Mutations in a minibinder against pyridoxamine 5'-phosphate oxidase

The target was pyridoxamine 5'-phosphate oxidase from Chloroflexota.

Target sequence: MVNKRKVIELSHVEIQNLLRTERVLQVASINKDGTPHLAPMWFVLEEDDSLVFTTYGRSQKVKNLERDPRVTLLVECGEMYDELRGVAIDGVAEIVRDPSQTANVMELTRLKDLGLGLKREPSNKTKTELPPAAYKRVVVRVFPKRYRSWDHSKI

Starting binder sequence: MAISQEALDAIDNAKTPEEVVNAAVEIMKEAEAEFGDLDAPPGPSELSDAAKRMTDEELEEFKAIVERQYAAGEISDDYKDELLYVYIAYVGR

Computed backbone of the complex, before any changes:
């Protein structure tokens, strides 16, 4: 198994494909007492390779990331050992408090869930009023700094 | 999973719009207690799947039930807004 880590890594394109197809990432943030906070979130991959999701603005993860923006994300799939694929991403989070951007990311997330969002394009039709939830959620934008990946089908 | 199997079974087996609303409220309560977030998956995934099973007529009933429960003080404004986003997201698709 030594030296096999490089052989089983995902390429950049394979990472992008995984992030475009998987709906859920695990978000690890740092609590005030130094313990980890972990929560699943739906997310979208942006064209600049940042990852975005919306979440409740008063949530624990938002409090954590405003205090300490260091974040680790995990996306994985597969059930059998030889089918396991994943990527862990260390990054820095930015909190964006802008209901219009929040509504846009909520829409992109919905389109991804429906299989319609292969190329992100914000809908501006009939959207003169934002959904009320967009005033209560914020955008978390994660800028990746380091990728760690695996694809056991390459073993 | 932090969300109980009971809550996941309730949403998965919900047959009526009212059953969907009640199950979703319980999932959101568990998510809020566990993660400090009322909107954390997997609960939203199961709610999205339930919404996909509803017709537009059933989604209108879902909306009416959410509004009634809010007016009766049974759910908070935050819960109302999250549930009504389900209606907004899936009606007319």
């Amino acid at each position: 198994m030594v030296n096999k880590r490089k052989v089983i890594e995902l390429s950049h394109v394979e990472i992008q494909n995984l992030l475009r197809t998987e709906r859920v990432l695990q978000v690890a943030s740092i609590n005030k007492d130094g313990t980890p906070h972990l929560a699943p979130m739906w997310f979208v991959l942006e064209e600049d390779d940042s990852l975005v999701f919306t979440t409740y603005g008063r949530s624990q993860k938002v409090k954590n990331l405003e205090r300490d923006p260091r974040v680790t994300l995990l996306v994985e799939c597969g059930e059998m050992y030889d089918e396991l694929r994943g990527v862990a991403i260390d990054g820095v989070a930015e909190i964006v408090r802008d209901p219009s951007q929040t509504a846009n990311v909520m829409e992109l997330t919905r389109l991804k869930d429906l299989g319609l969002g292969l190329k992100r394009e914000p809908s501006n039709k009939t959207k003169t009023e934002l959904p009320p939830a967009a005033y209560k959620r914020v955008v978390v934008r994660v800028f990746p700094k380091r990728y760690r990946s695996w694809d056991h089908s390459k073993i | 999973m932090a969300i109980s199997q009971e809550a996941l079974d309730a949403i998965d087996n919900a047959k009526t719009p009212e059953e969907v609303v009640n199950a979703a409220v319980e999932i959101m309560k568990e998510a809020e207690a566990e993660f400090g977030d009322l909107d954390a998956p997997p609960g939203p995934s199961e709610l999205s799947d339930a919404a996909k099973r509803m017709t537009d007529e059933e989604l209108e009933e879902f909306k009416a039930i959410v509004e009634r429960q809010y007016a009766a003080g049974e759910i908070s404004d935050d819960y109302k807004d999250e549930l009504l986003y389900v209606y907004i997201a899936y009606v007319g698709r």

All structures and binding outcomes described here were predicted computationally, and none was measured in an experiment.

Round 1 introduced P42I and Y90W. Binder Pro42, in helix 3, only grazed target Pro40, while binder Tyr90, in helix 5, hydrogen-bonded to target Asp113 and rested against Leu114. Together the mutations reduced predicted binding. Ile42 made no lasting contact, and Trp90 lay against target Arg110 and Leu114 without the hydrogen bond, whose loss may have contributed.

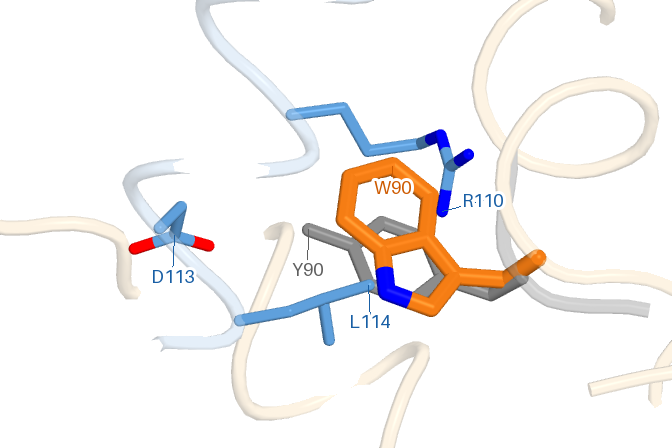
Y90W beside target Arg110, Asp113 and Leu114, with the old side chain gray, the new one orange and target residues blue. Only one of the repeated predictions is pictured each time, with dashes for its possible hydrogen bonds; the text goes by what most predictions agree on, which may be fewer bonds.

Round 2 combined L38P and P41A. In the binder, loop residue Leu38 touched target Tyr56, and helix 3 residue Pro41 touched target Pro40, Met41 and Trp42. Compared with its parent, the variant showed a gain in predicted affinity and became the new parent. Pro38 stayed on Tyr56, while Ala41 met target Val24 and Pro40 and formed a backbone-to-backbone hydrogen bond with the latter. Unlike proline, alanine has an amide hydrogen to donate, a plausible source of the gain, although Pro38 may also have helped by stiffening the loop.

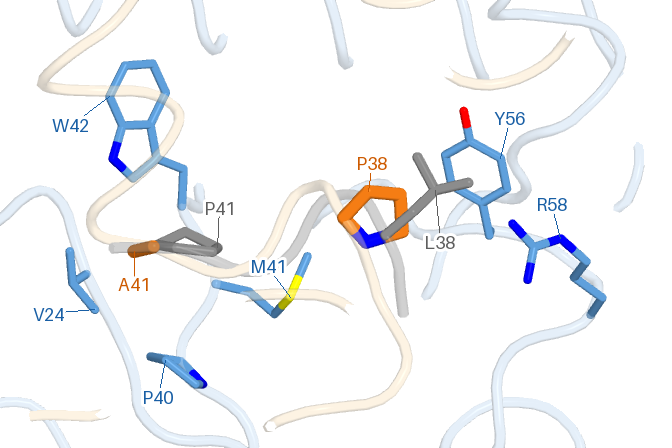
L38P and P41A with target Val24, Pro40, Met41, Trp42 and Tyr56.

Round 3 tested D78I and I88Q in helix 5. Binder Asp78 contacted target Tyr56 and formed salt bridges with Arg58 and Lys136, and binder Ile88 leaned on target Pro131. The variant was predicted to perform worse than the parent. Ile78 still touched Tyr56 but lost both salt bridges, and Gln88 only brushed the target. That basic patch probably favors an acidic partner, though neither mutation was tested alone.

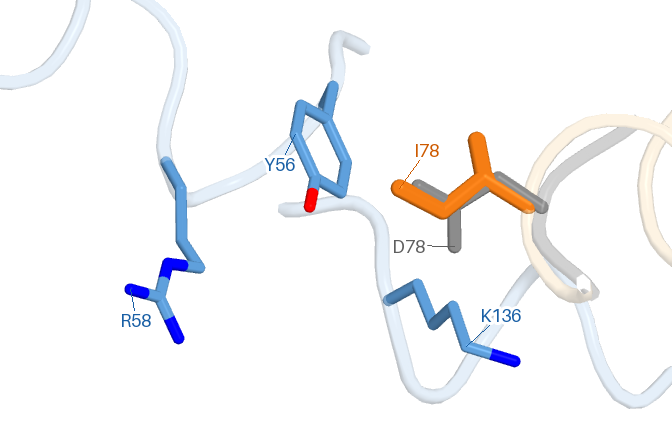
D78I with target Tyr56, Arg58 and Lys136.

Round 4 paired S45H with Y85H. Binder Ser45, in helix 3, hydrogen-bonded to target Trp42, and binder Tyr85, in helix 5, lay across target Met106 and Pro131. Predicted binding moved downward. His45 remained against Trp42 but hydrogen-bonded to target Arg23 instead, and His85 lost Pro131. The smaller, more polar ring at 85 may have covered this nonpolar surface less well.

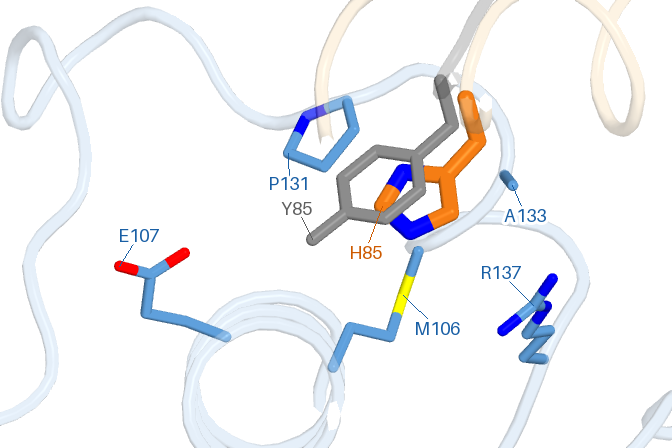
Y85H with target Met106, Glu107 and Pro131.

Round 5 made P44D and A89W. Binder Pro44, in helix 3, sat against target Trp42, and binder Ala89, in helix 5, met target Arg110 through packing and a backbone hydrogen bond. The variant was predicted to stick far worse than the parent. It could not be placed reliably, so its contacts were unknown. A charge beside Trp42 or crowding at Arg110 could have been responsible.

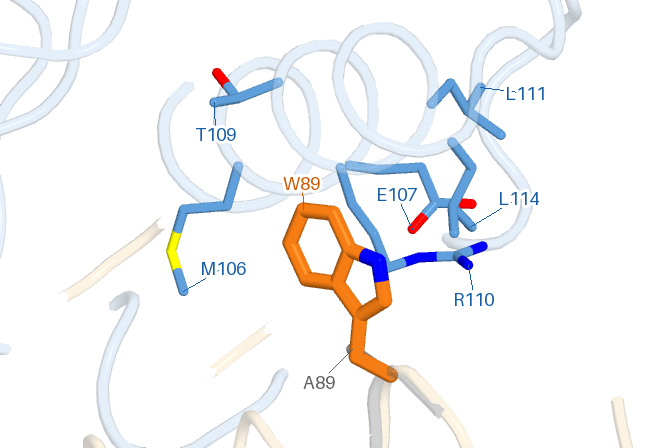
A89W laid onto the parent's pose, near target Met106, Arg110 and Leu114.

Round 6 introduced A40M and Y90F. Binder loop residue Ala40 touched target Pro40, and binder Tyr90 engaged target Asp113 and Leu114. The expected affinity sank far below the parent's. Met40 found no stable partner, and neighboring Ala41 lost its backbone hydrogen bond. Phe90 kept Leu114 but had no hydroxyl for Asp113. Both replacements of Tyr90 thus removed that bond, although the disturbed loop could also explain this result.

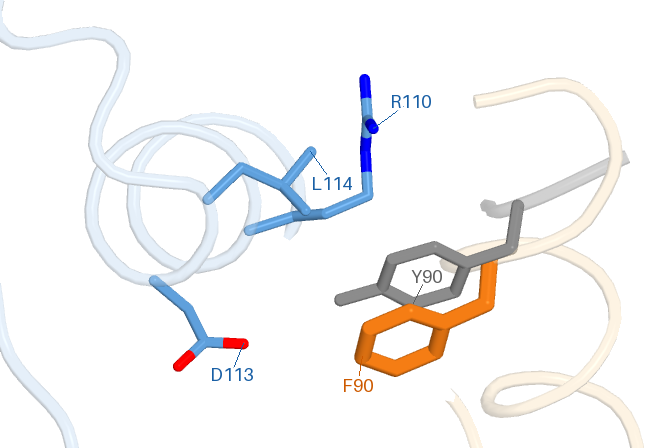
Y90F with target Arg110, Asp113 and Leu114.

Round 7 combined E32D and Y85M. Binder Glu32, in helix 2, formed a salt bridge with target Arg58, and binder Tyr85 spanned target Met106 and Pro131. The pair sharply reduced predicted binding. Asp32 lost the bridge, presumably because it was too short, and Met85, like histidine earlier, kept Met106 but not Pro131. Either loss may have mattered.

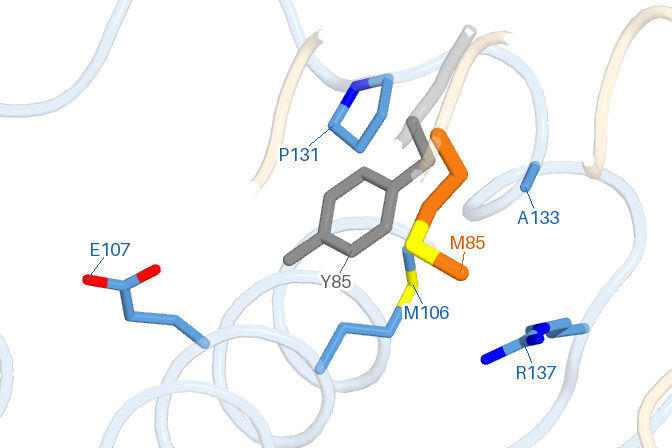
Y85M with target Met106, Glu107 and Pro131.

Round 8 tested D39I and P44I. Binder loop residue Asp39 touched target Tyr56 and paired with Arg137, while binder Pro44 rested on target Trp42. Relative to the parent, the variant showed a large gain in predicted affinity, and both mutations were kept. Ile39 gave up the salt bridge and nestled against target Thr55, Tyr56 and Arg137, and Ile44 stayed on Trp42. Binder Ala41, Pro42 and Ser48 gained contacts with target Met41, Pro40 and Trp42, respectively. Closer nonpolar packing along this stretch apparently outweighed the lost charge pair.

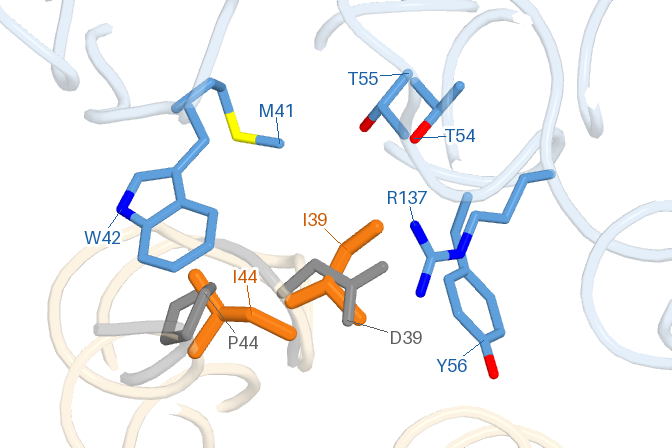
D39I and P44I with target Met41, Trp42, Thr55, Tyr56 and Arg137.

Round 9 made A41V and Q69R. Binder Ala41 fitted against target Val24, Pro40 and Met41, whereas binder Gln69, in helix 4, had no persistent target contact. In the prediction, the variant performed worse than the parent. Val41 kept the backbone hydrogen bond and added target Trp42, Arg69 stayed unengaged, and binder Ile39 lost target Thr55. These contacts did not clearly explain the decline.

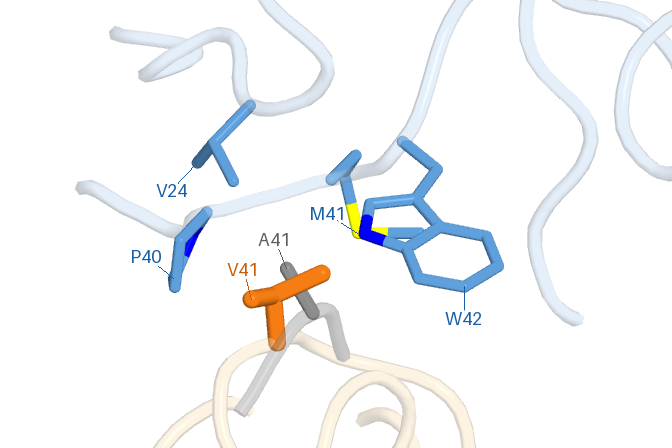
A41V with target Val24, Pro40, Met41 and Trp42.

Round 10 paired G36S with Q69R. Binder loop residue Gly36 only skimmed target Ser59, and binder Gln69 again had no steady partner. Predicted binding moved upward, and the double mutant became the parent. Ser36 lay against target Gln60 and hydrogen-bonded to its backbone, while Arg69 remained unengaged. The new bond was a plausible cause, though G36S was not tested alone. Binder Ile39 lost target Thr55 here too, suggesting that this contact was dispensable.

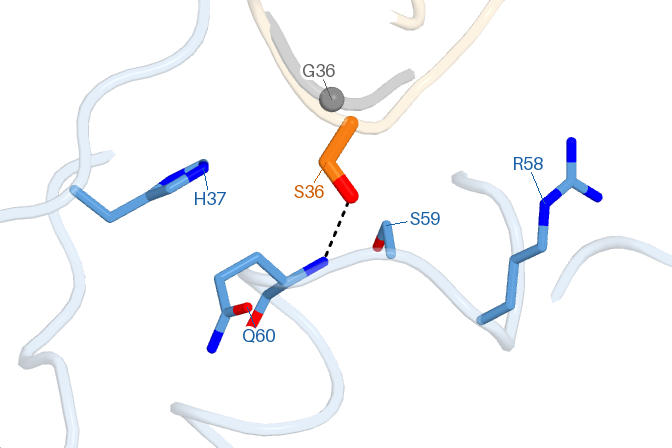
G36S with target His37, Arg58, Ser59 and Gln60.

Round 11 introduced D78A and I88V. Binder Asp78 touched target Tyr56 and bridged Arg58 and Lys136, while binder Ile88 now scarcely reached target Pro131. The variant was expected to stick far worse than the parent. No dependable pose emerged, but removing the charge at 78, as in round 3, seemed the likelier cause.

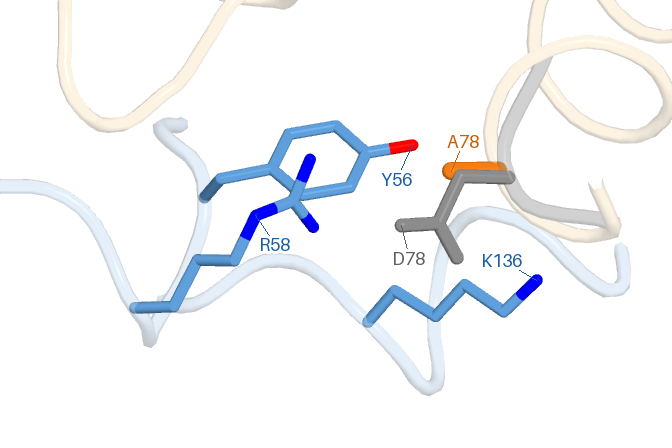
D78A laid onto the parent's pose, near target Tyr56, Arg58 and Lys136.

Round 12 combined S45I and D81W. Binder Ser45 hydrogen-bonded to target Trp42, and binder Asp81, in helix 5, touched target Pro132 and Ala133 and formed a salt bridge with Lys136. Computed affinity fell far below the parent's. The binding geometry was uncertain, but both mutations put bulky nonpolar groups in place of small polar ones, probably sacrificing those bonds.

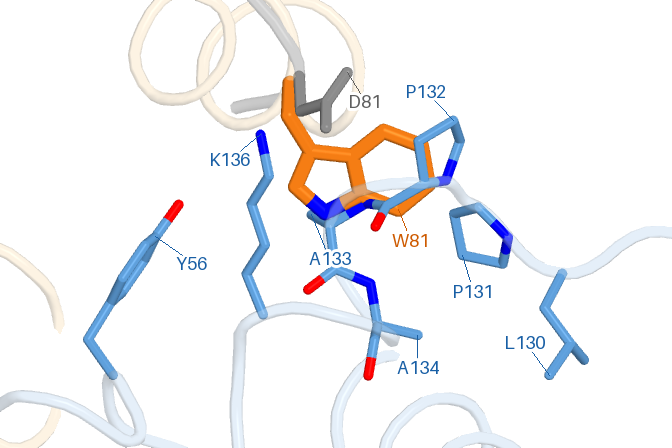
D81W laid onto the parent's pose, near target Pro132, Ala133 and Lys136.

Round 13 tested E32Y and D78E. Binder Glu32 and Asp78 both paired with target Arg58, and Asp78 also engaged target Tyr56 and Lys136. The mutations greatly reduced predicted binding, leaving no trustworthy pose. Because Glu78 kept the charge, its extra length or the loss of the acid at 32 may have been the cause.

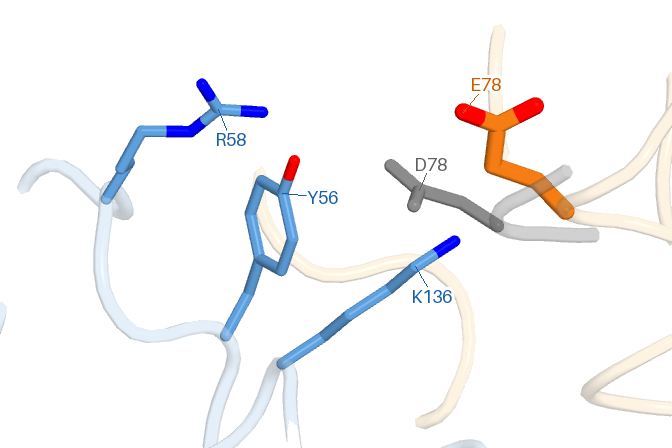
D78E with target Tyr56, Arg58 and Lys136.

Round 14 made D37V and P38V in the loop. Binder Asp37 hydrogen-bonded to target Thr55 and paired with Lys61, and binder Pro38 rested on target Tyr56. Predicted binding moved steeply downward, and the new contacts could not be assigned. Valine cannot reproduce the polar bonds of Asp37, and removing proline may also have loosened the loop.

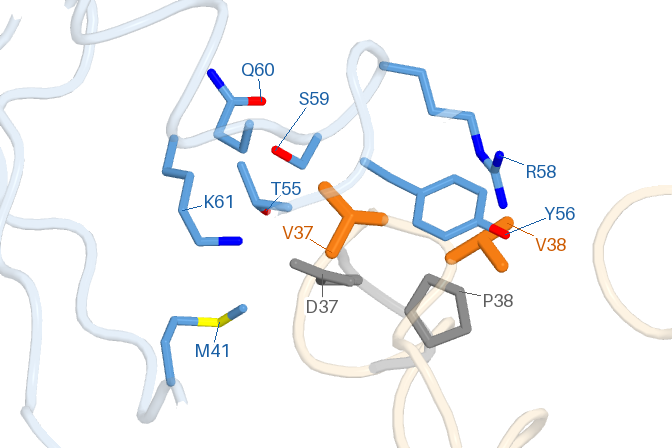
D37V and P38V laid onto the parent's pose, near target Thr55, Tyr56 and Lys61.

Round 15 introduced E82V and A89D in helix 5. Binder Glu82 hydrogen-bonded to target Tyr56 and formed a salt bridge with Arg137, while binder Ala89 sat against target Arg110. The variant was predicted to stick far less well than the parent and had no reliable placement. Losing the bonds of Glu82 was a possible cause, as was limited room at 89, which would also fit round 5.

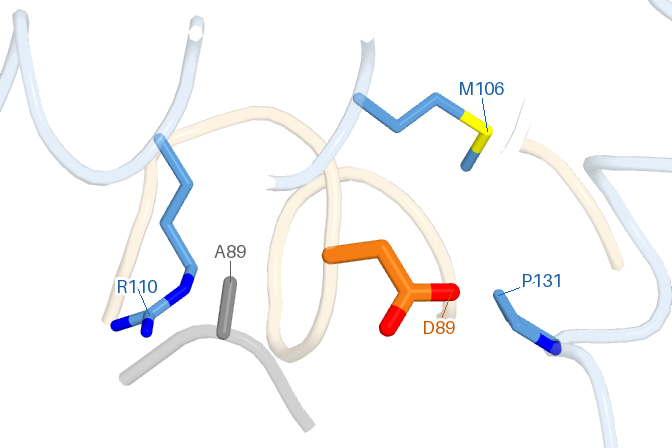
A89D laid onto the parent's pose, near target Met106, Arg110 and Pro131.

Round 16 combined A40L and A41F. Binder Ala40 lightly touched target Pro40 and Met41, and binder Ala41 lay against both and target Val24. Expected affinity dropped far below the parent's, and the pose was unresolved. Crowding was a reasonable inference, since designs with proline or valine at 41 had also trailed their alanine counterparts.

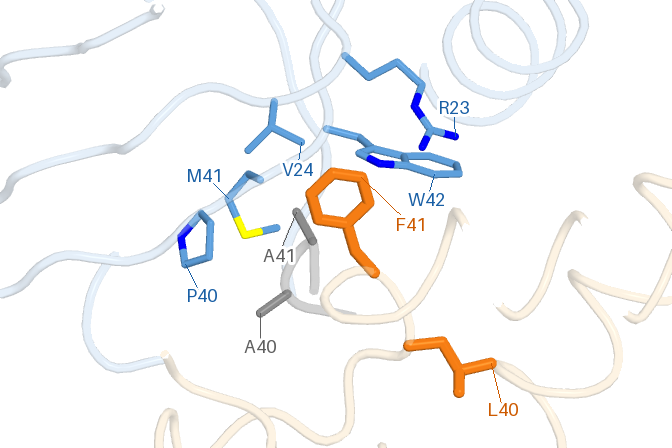
A40L and A41F laid onto the parent's pose, near target Val24, Pro40, Met41 and Trp42.

The best design came from round 10 and carried G36S, L38P, D39I, P41A, P44I and Q69R. It was predicted to bind far better than the starting binder, with a confidently modelled interface.

Final binder sequence: MAISQEALDAIDNAKTPEEVVNAAVEIMKEAEAEFSDPIAAPGISELSDAAKRMTDEELEEFKAIVERRYAAGEISDDYKDELLYVYIAYVGR

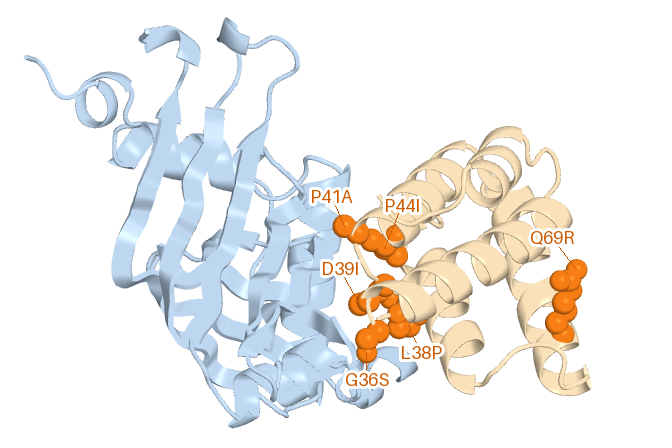
The final complex, with the target pale blue, the binder pale orange and side chains that differ from the start as orange spheres.

Overall, the predictions favored a closely fitted binder loop and helix 3: polar Ser36 and Asp37 toward target Gln60, Thr55 and Lys61, nonpolar Pro38 and Ile39 on target Tyr56, a small residue with a free backbone amide at 41 against target Pro40, and Ile44 and Ser45 on target Trp42. They also favored keeping the binder's Glu32, Asp78, Asp81 and Glu82 opposite target Arg58, Lys136 and Arg137, Tyr85 across target Met106 and Pro131, Ala89 beside target Arg110, and the Tyr90 hydroxyl toward target Asp113. Because mutations came in pairs, each preference remained an inference. The predictions disfavored removing or resizing those acids, replacing either tyrosine, and adding bulk at binder positions 40, 41, 45 or 89.